# Designing an antibody Fv against a putative membrane protein from Micromonosporaceae

The target is a putative membrane protein from Micromonosporaceae, with this sequence (its residues carry no prefix): MTFASSVELLVRQISHWTPARWRGHADAVRALVQVLADAGADAEGLPRRGVPTLPDTALADQVRVLAADLMAAHPPPDVLERVEADVTALRHALRDS

The starting Fv, with heavy (H:) and light (L:) chains each numbered sequentially, is: VH: EVQLVESGGGLVQPGGSLRLSCAASGFNFILAFIHWVRQAPGKGLEWVGLIFLLLGLTIYDPKFQDRATISADNSKNTAYLQMNSLRAEDTAVYYCARSLDNGLDYWGQGTLVTVSS VL: DIQMTQSPSSLSASVGDRVTITCRASRDIDDFLNWYQQKPGKAPKVLIYYADSLEEGVPSRFSGSGSGTDYTLTISSLQPEDFATYYCLQSVNFQYTFGQGTKVEIK

Predicted complex (target, then binder):
């Protein structure tokens, strides 16, 4: 499964979550948002920075934007494989919860 | 019920190390953030760092980054704090705490580490 | 790094008083601020998360307010069980910083 496909599955999964569904899960998704941002900064040779904190309902869009930015930065294949594994692990953990 | 239990405190000599355990139960350990917070006698709370095991994420306050290591073992629902090069100012009660939604909502009872010659 | 300045360091008050405690962040923390109560020999207990959301089971005399860099915990009518030390905690971007604490003592 490609990185782009795994991201799309996660984004679809969380895009329409209610506040109740987000309860206990928002910080896990924010952690992935930060992983994506860090990988993107590394690929561009830029310093890592904290991602702006947005409401739960914006998290799916943050994931989409940061994943697109990461892909556009042309990261090493091993970095992309590791981040894809993180996306997949989060998708499965959220579905099973 | 959610429980966190710290252990491994005691007397340590200056220059020594501590290794503390935080045994967790009553919640999904891999989806939680486990934090270490310390409090020197008569002093305020001081955040040491966190682990989010699902993504292998560890984050430290910069003050501790060079000598603290936080790890976890999901099969035991247990997080660990290792700190090296201990000094008298590291004497404190060490707490572990959980967060899911950006608050430290459950805390352990704490374990005392005394650094003294 | 975000620094938190909590004031006052201590205060003396009587039962029934309105008590106000403030925290100032060195930069905007987007309401990612929590308030904790700690009694001697005990672990801290969360009172308020997201600046103004009251934790379940916490009495309604506790309230949080503020935005940006300036946040306030208010106890509208102090009760005997409220004599404790109070801490704010900022939690932006998985970096956690406590204020230095405010000890509320009986007058």
């Amino acid at each position: 499964m490609t990185f782009a496909s795994s991201v799309e599955l996660l984004v679809r999964q969380i895009s329409h979550w209610t506040p109740a569904r987000w309860r206990g899960h928002a910080d896990a998704v924010r952690a992935l948002v930060q992983v994506l941002a860090d990988a993107g900064a590394d690929a561009e040779g830029l310093p890592r920075r904290g991602v702006p904190t947005l409401p739960d309902t914006a998290l799916a869009d943050q994931v989409r934007v940061l994943a697109a930015d990461l892909m556009a930065a042309h990261p090493p294949p091993d970095v992309l494989e590791r981040v894809e594994a993180d996306v997949t692990a989060l998708r499965h953990a959220l579905r099973d919860s | 019920e959610v429980q966190l239990v710290e252990s491994g405190g005691g007397l340590v000599q200056p220059g020594g190390s501590l290794r503390l355990s935080c045994a967790a139960s009553g919640f999904n350990f891999i989806l939680a953030f486990i934090h270490w917070v310390r409090q020197a006698p008569g002093k305020g709370l001081e955040w040491v760092g966190l682990i989010f095991l699902l993504l292998g994420l560890t984050i430290y306050d910069p003050k501790f980054q060079d000598r603290a290591t936080i790890s976890a073992d999901n099969s035991k629902n247990t997080a660990y704090l290792q700190m090296n090069s201990l000094r008298a100012e590291d004497t404190a009660v060490y707490y572990c705490a959980r967060s899911l939604d950006n608050g430290l909502d459950y805390w352990g009872q704490g374990t005392l580490v005394t650094v003294s010659s | 790094d975000i620094q938190m300045t909590q004031s006052p360091s201590s205060l003396s008050a009587s039962v029934g008083d309105r008590v106000t405690i403030t925290c100032r962040a060195s930069r905007d923390i987007d309401d990612f601020l929590n308030w904790y109560q700690q009694k001697p020999g005990k672990a801290p207990k969360v009172l308020i998360y997201y600046a103004d959301s009251l934790e379940e089971g916490v009495p309604s005399r506790f309230s949080g307010s503020g935005s940006g860099t300036d946040y306030t915990l208010t106890i509208s009518s102090l009760q005997p069980e409220d004599f404790a030390t109070y801490y704010c905690l900022q939690s932006v971007n998985f970096q956690y910083t406590f204020g230095q604490g405010t000890k509320v003592e009986i007058k």

All structures and binding outcomes here are computed, and none has been tested by experiment.

## L:Asp30Ile

What happens when an aspartate in CDR-L1 becomes isoleucine?

Result: L:Asp30Ile gives a better predicted binder and becomes the incumbent, the design on which the next variant is built. The aspartate only grazes Thr53, in a target loop, whereas the isoleucine packs against it. A branched hydrocarbon probably suits the threonine's methyl group better than a carboxylate does. Elsewhere, H:Leu55 gains contact with Val35, H:Leu57 with Ala31 and L:Asn93 with Pro52, while H:Leu54 loses Ala93 and L:Phe94 loses Asp27.

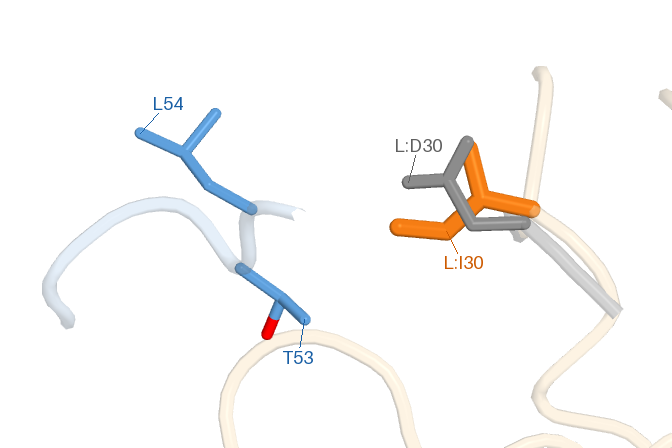
L:Asp30Ile beside target Thr53 and Leu54, with the old binder laid onto the new pose, the old side chain gray, the new one orange and target residues blue. Throughout, dashed lines are the polar contacts of just the one model drawn; the discussion ignores those that don't recur across predictions.

## H:Leu55Met and L:Phe32Asp

How does the design fare with methionine in CDR-H2 and aspartate in place of a CDR-L1 ring?

Result: The pair is predicted to be neutral, so the incumbent stays. H:Met55 keeps the leucine's contacts with Ala31, Leu32 and Asp86, and trades Val35 for Leu90. L:Asp32 still lies against Thr53 and adds a hydrogen bond to it, but gives up the ring's contact with Arg30. CDR-H3 gains hydrogen bonds to the target backbone, while H:Phe33 loses Ala28 and Ala31. Gains and losses may cancel, though neither change is tested alone.

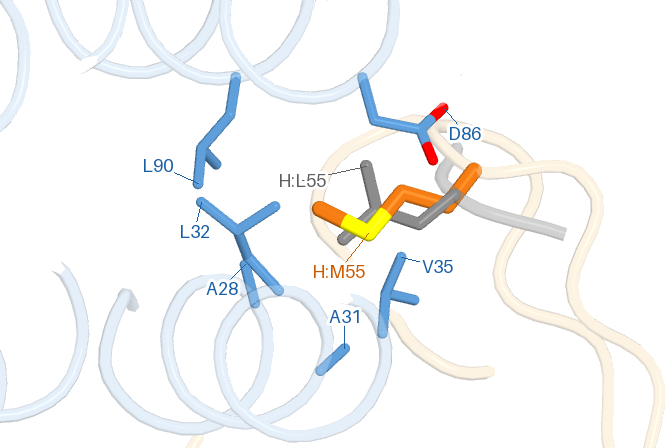
H:Leu55Met among target Ala28, Ala31, Leu32, Val35, Asp86 and Leu90.

## H:Leu54Phe

What does an aromatic ring do in place of the neighboring CDR-H2 leucine?

Result: Predicted affinity falls with H:Leu54Phe, and the leucine is kept. Both side chains rest on Ala89 and Leu90 of a target helix, so the contacts do not explain the drop. The larger, flat ring may simply fit this surface less comfortably.

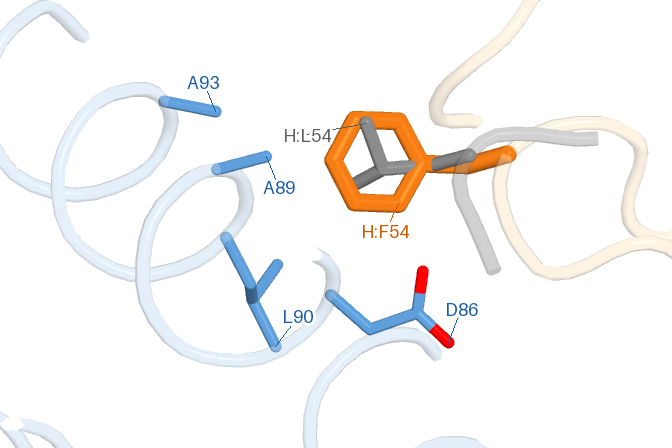
H:Leu54Phe with target Asp86, Ala89, Leu90 and Ala93.

## H:Leu54Met

And what of a flexible, unbranched side chain at the same position?

Result: H:Leu54Met is computed to be unfavorable and is set aside. Methionine also meets Ala89 and Leu90, so again the contacts offer no explanation. Together with the phenylalanine, it suggests that being hydrophobic is not enough here and that leucine's compact, branched shape matters.

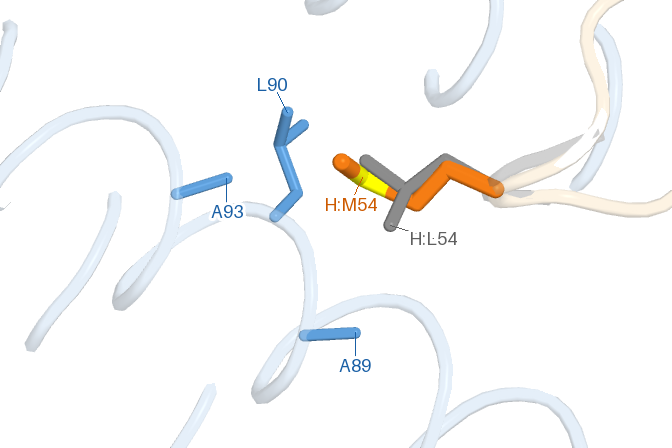
H:Leu54Met with target Ala89, Leu90 and Ala93.

## H:Phe33Met and L:Phe94Asp

What follows when phenylalanines in CDR-H1 and CDR-L3 become methionine and aspartate?

Result: This variant is far less likely to bind, by the model, and the incumbent stands. Before the changes, H:Phe33 covers Asp27, Ala28 and Ala31, and L:Phe94 lies on Arg30 and Ala31 of the same helix. Afterward the binder cannot be placed reliably, so there are no new contacts to read. Removing both rings plausibly strips the cover from around Ala31, but the loss cannot be assigned to either change.

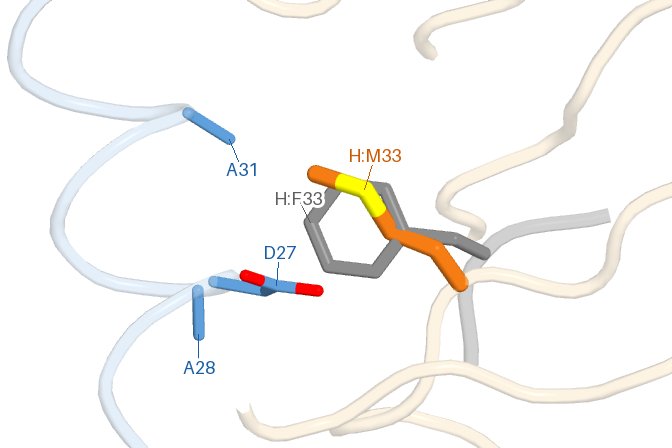
H:Phe33Met with target Asp27, Ala28 and Ala31.

## H:Phe52Leu

How does leucine compare with phenylalanine at this CDR-H2 position?

Result: H:Phe52Leu makes a much poorer predicted binder and is not kept. The ring sits on Ala28 and Ala31, which the leucine hardly reaches. Alanines project very little from a helix, so the binder probably has to supply the bulk that closes the gap. Other contacts slip too: H:Phe33 loses Ala28, H:Leu55 loses Val35 and L:Phe32 loses Arg30, although H:Leu54 regains Ala93.

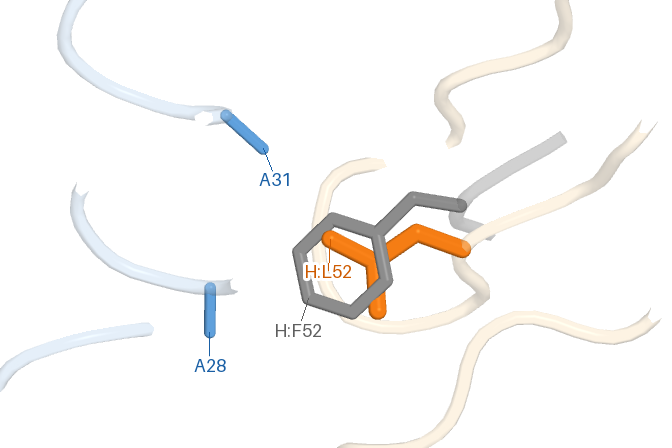
H:Phe52Leu beside target Ala28 and Ala31.

## L:Val92Tyr

What comes of exchanging a CDR-L3 valine for tyrosine?

Result: Predicted affinity rises sharply, and L:Val92Tyr joins L:Asp30Ile in the incumbent. Valine only brushes Thr53, while tyrosine lies against Pro52. Aromatic rings often pair well with proline, which may be part of the benefit.

CDR-H3 may contribute as well. H:Ser99 gains a hydrogen bond to Asp27, the backbone of H:Leu100 bonds to that of Asp27, and H:Asp101 bonds to the backbone of Ala26. In exchange, H:Phe33 loses its packing with Ala28, L:Ile30 with Thr53 and L:Phe32 with Arg30.

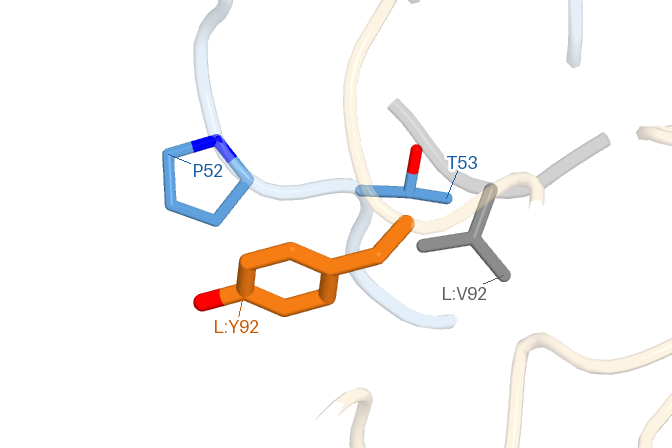
L:Val92Tyr beside target Pro52 and Thr53.

## L:Asn93Leu

What if the next CDR-L3 residue goes from an amide to a hydrocarbon of similar size?

Result: L:Asn93Leu is predicted to be strongly deleterious, so asparagine stays. In the incumbent it makes only glancing contact with Gly50, Val51 and Thr53. Leucine settles against Gly50, but across the interface H:Leu55 loses Val35 and H:Leu57 loses Ala31 and Gln34. New contacts of H:Leu54 with Ala93 and L:Phe94 with Ala31 apparently do not compensate. The local contacts do not account for so large a drop; the change may disturb how the whole Fv is seated.

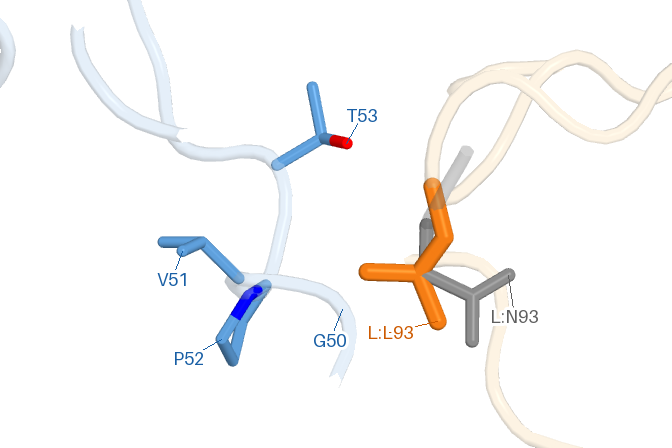
L:Asn93Leu with target Gly50, Val51, Pro52 and Thr53.

## H:Ile30Leu

Does it matter where this CDR-H1 side chain branches?

Result: Predicted binding is about the same with H:Ile30Leu, and the incumbent is retained. Neither residue keeps a stable contact with the target, which probably explains the indifference. H:Leu57 loses contact with Val35 at no evident cost.

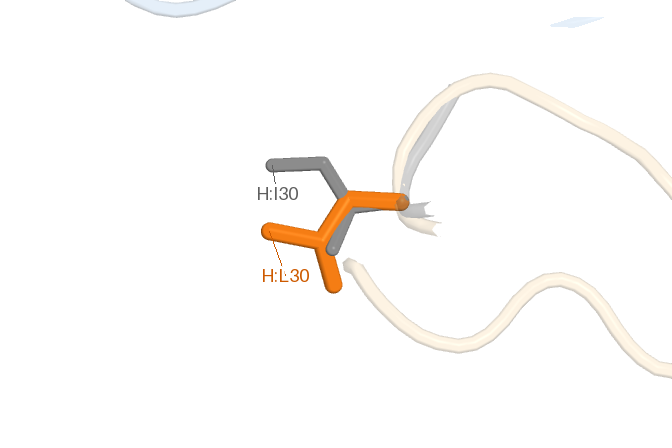
H:Ile30Leu, with no target residue near enough to be drawn.

## L:Tyr92Asp

How does a short, acidic side chain do in place of the CDR-L3 tyrosine?

Result: L:Tyr92Asp is a poorer predicted binder, and tyrosine remains. Aspartate makes a hydrogen bond to Thr53 but gives up the packing on Pro52. H:Ser99 also loses its bond to Asp27, and H:Leu57 leaves Gln34 and Val35, though H:Phe33, H:Leu54 and L:Phe94 gain contacts. With tyrosine ahead of both valine and aspartate, a ring that reaches the proline seems to be what this position rewards.

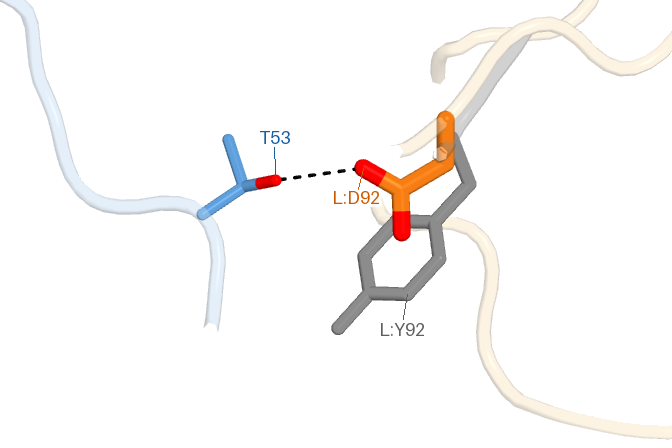
L:Tyr92Asp beside target Thr53, with the old binder laid onto the new pose.

## H:Leu55Pro

What is the effect of a proline in CDR-H2?

Result: H:Leu55Pro is computed to be highly unfavorable and is dropped. Leucine bridges two helical stretches of the target, touching Ala31, Leu32 and Val35 on one and Asp86 on the other. With proline, the model finds no trustworthy arrangement of the complex. Proline is shorter, lacks a backbone NH and restricts the loop's shape, so it may both remove the bridge and distort its surroundings.

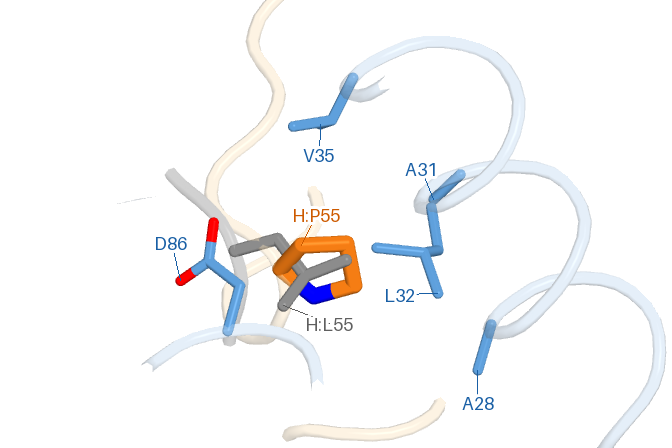
H:Leu55Pro with target Ala28, Ala31, Leu32, Val35 and Asp86.

## H:Asp101Asn and L:Gln95Pro

What happens when a CDR-H3 aspartate becomes its amide and a CDR-L3 glutamine becomes proline?

Result: The pair is predicted to be beneficial, and both changes enter the incumbent. H:Asp101 lies against Arg23 and Gly24 and hydrogen-bonds to the backbone of Gly24 and Ala26. H:Asn101 instead lies against Arg23 and Ala26 and bonds to Arg30, Asp56 and the backbone of Trp22, keeping its own backbone bond to Asp27. An amide can donate as well as accept hydrogen bonds, which may suit a site holding both acidic and basic groups.

Elsewhere, H:Leu31 reaches Leu94, H:Leu100 adds a backbone bond with Ala26 and L:Tyr49 bonds to Arg23, while L:Phe94 loses Arg30 and Gln34. Neither L:Gln95 nor L:Pro95 has lasting contact with the target, but proline could reshape its loop, so the credit belongs to the pair.

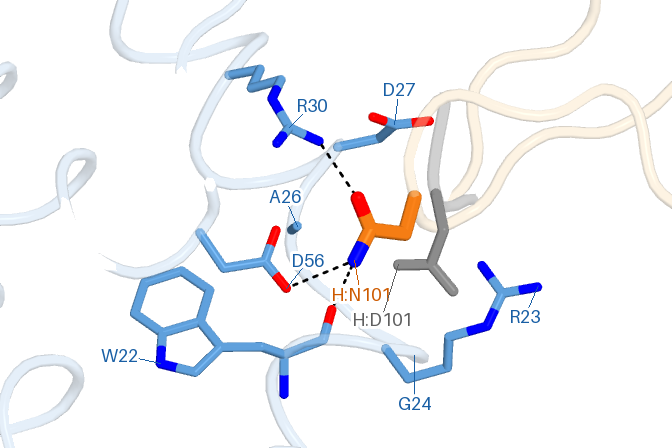
H:Asp101Asn among target Trp22, Arg23, Gly24, Ala26, Asp27, Arg30 and Asp56.

## H:Asn101Met

How does the same CDR-H3 site respond to methionine?

Result: Predicted affinity falls steeply with H:Asn101Met, and asparagine is kept. Methionine retains only the packing against Arg23, with none of the hydrogen bonds to Trp22, Asp27, Arg30 or Asp56. Its neighbor H:Leu100 loses its backbone bonds with Ala26 and Asp27, and H:Leu31 loses Leu94. A polar side chain here appears to hold the surrounding loop against the target.

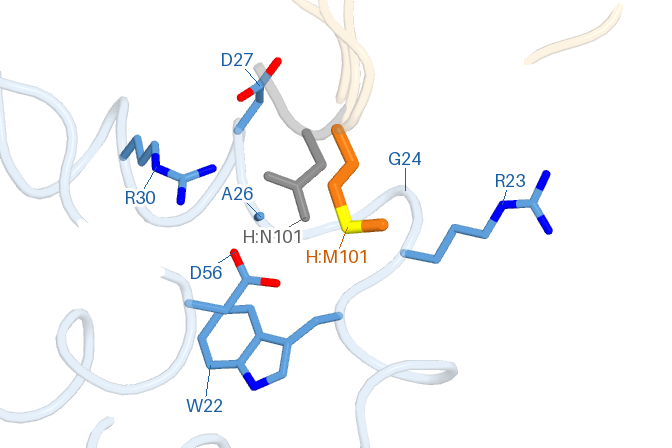
H:Asn101Met among target Trp22, Arg23, Gly24, Ala26, Asp27, Arg30 and Asp56.

## L:Phe32Arg

What does a positive charge do in place of the CDR-L1 phenylalanine?

Result: By the model, the L:Phe32Arg variant is less likely to bind, so the incumbent holds. The ring rests along Thr53, Leu54 and Pro55. Arginine instead forms a salt bridge with Asp27, which brings it near the like charge of Arg30. The binder shifts, gaining some contacts but losing those of H:Leu31 with Ala93 and Leu94 and the bond from H:Ser99 to Asp27. Repulsion and lost packing probably outweigh the salt bridge.

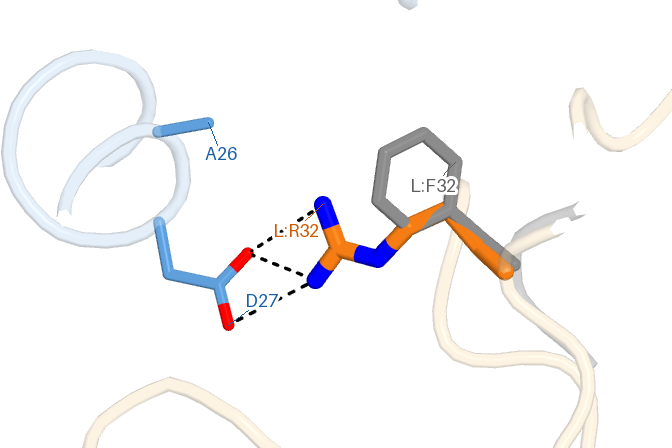
L:Phe32Arg with target Ala26 and Asp27, the old binder laid onto the new pose.

## H:Asn102Asp and L:Tyr96Leu

What comes of adding an acid to CDR-H3 while a CDR-L3 tyrosine becomes leucine?

Result: Together the changes are predicted to be deleterious, and neither is carried forward. H:Asp102 keeps the asparagine's backbone hydrogen bond to Asp27. L:Leu96 lacks the tyrosine's faint touch on Thr53, and L:Asn93 loses Pro52. These small differences explain little. A new negative charge near Asp27 could be costly, as could the missing ring, but this variant cannot separate them.

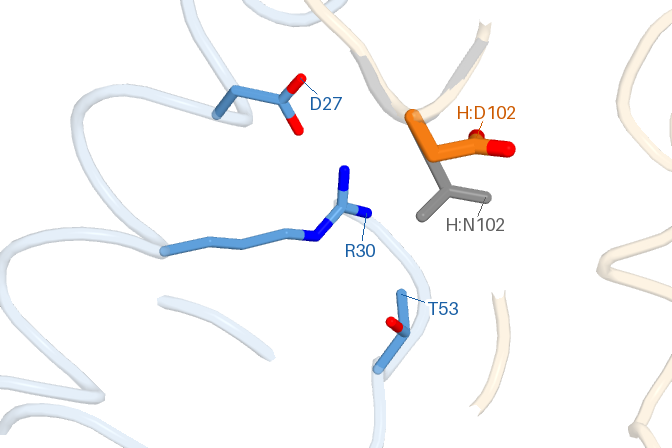
H:Asn102Asp with target Asp27, Arg30 and Thr53.

## H:Leu100Phe and L:Ser91Val

How does the interface take bulkier side chains in both CDR-H3 and CDR-L3?

Result: The pair is computed to be about neutral, leaving the incumbent in place. Like leucine, H:Phe100 lies on Gly24 and bonds backbone to backbone with Ala26 and Asp27. L:Val91 keeps the serine's backbone bond to Thr53. Both positions work largely through their main chain, which may be why the swaps are tolerated.

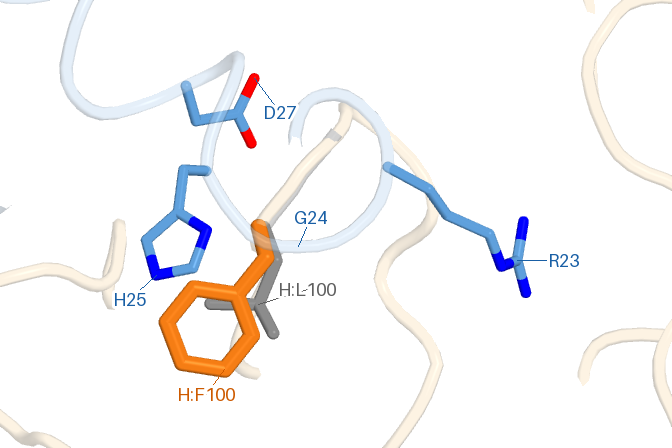
H:Leu100Phe with target Arg23, Gly24, His25 and Asp27.

## The final design and what the target favors

The best design carries L:Asp30Ile, L:Val92Tyr, H:Asp101Asn and L:Gln95Pro. It is a far better predicted binder than the start, and its interface is modelled with confidence.

Its sequence is: VH: EVQLVESGGGLVQPGGSLRLSCAASGFNFILAFIHWVRQAPGKGLEWVGLIFLLLGLTIYDPKFQDRATISADNSKNTAYLQMNSLRAEDTAVYYCARSLNNGLDYWGQGTLVTVSS VL: DIQMTQSPSSLSASVGDRVTITCRASRDIIDFLNWYQQKPGKAPKVLIYYADSLEEGVPSRFSGSGSGTDYTLTISSLQPEDFATYYCLQSYNFPYTFGQGTKVEIK

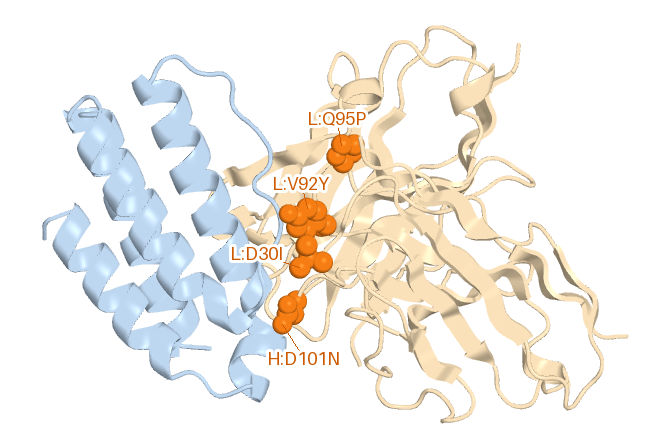
The whole final complex, with the target pale blue, the binder pale orange and side chains that differ from the start as orange spheres.

On the target's alanine-rich helices, the predictions favor hydrophobic side chains of particular shapes. H:Phe52 supplies a ring over Ala28 and Ala31, with H:Phe33 alongside. H:Leu54 suits Ala89 and Leu90 better than phenylalanine or methionine does. H:Leu55 bridges the helices, and methionine is tolerated there in a paired change.

Around Trp22 to Arg30, they favor hydrogen bonding from CDR-H3. H:Asn101 reaches both Arg30 and Asp56, while H:Ser99 and the loop's backbone engage Asp27. On the target loop from Pro52 to Pro55, they favor the ring of L:Tyr92, supported by L:Phe32. Isoleucine is preferred to aspartate at L:30, although its direct packing does not persist.

The predictions argue against shrinking H:Phe52 to leucine, replacing H:Phe33 and L:Phe94 together, placing proline at H:55, making H:Asn101 or L:Asn93 hydrophobic, and combining H:Asn102Asp with L:Tyr96Leu. They also discourage trading a well-packed ring for an isolated polar contact, as with aspartate at L:92 or arginine at L:32.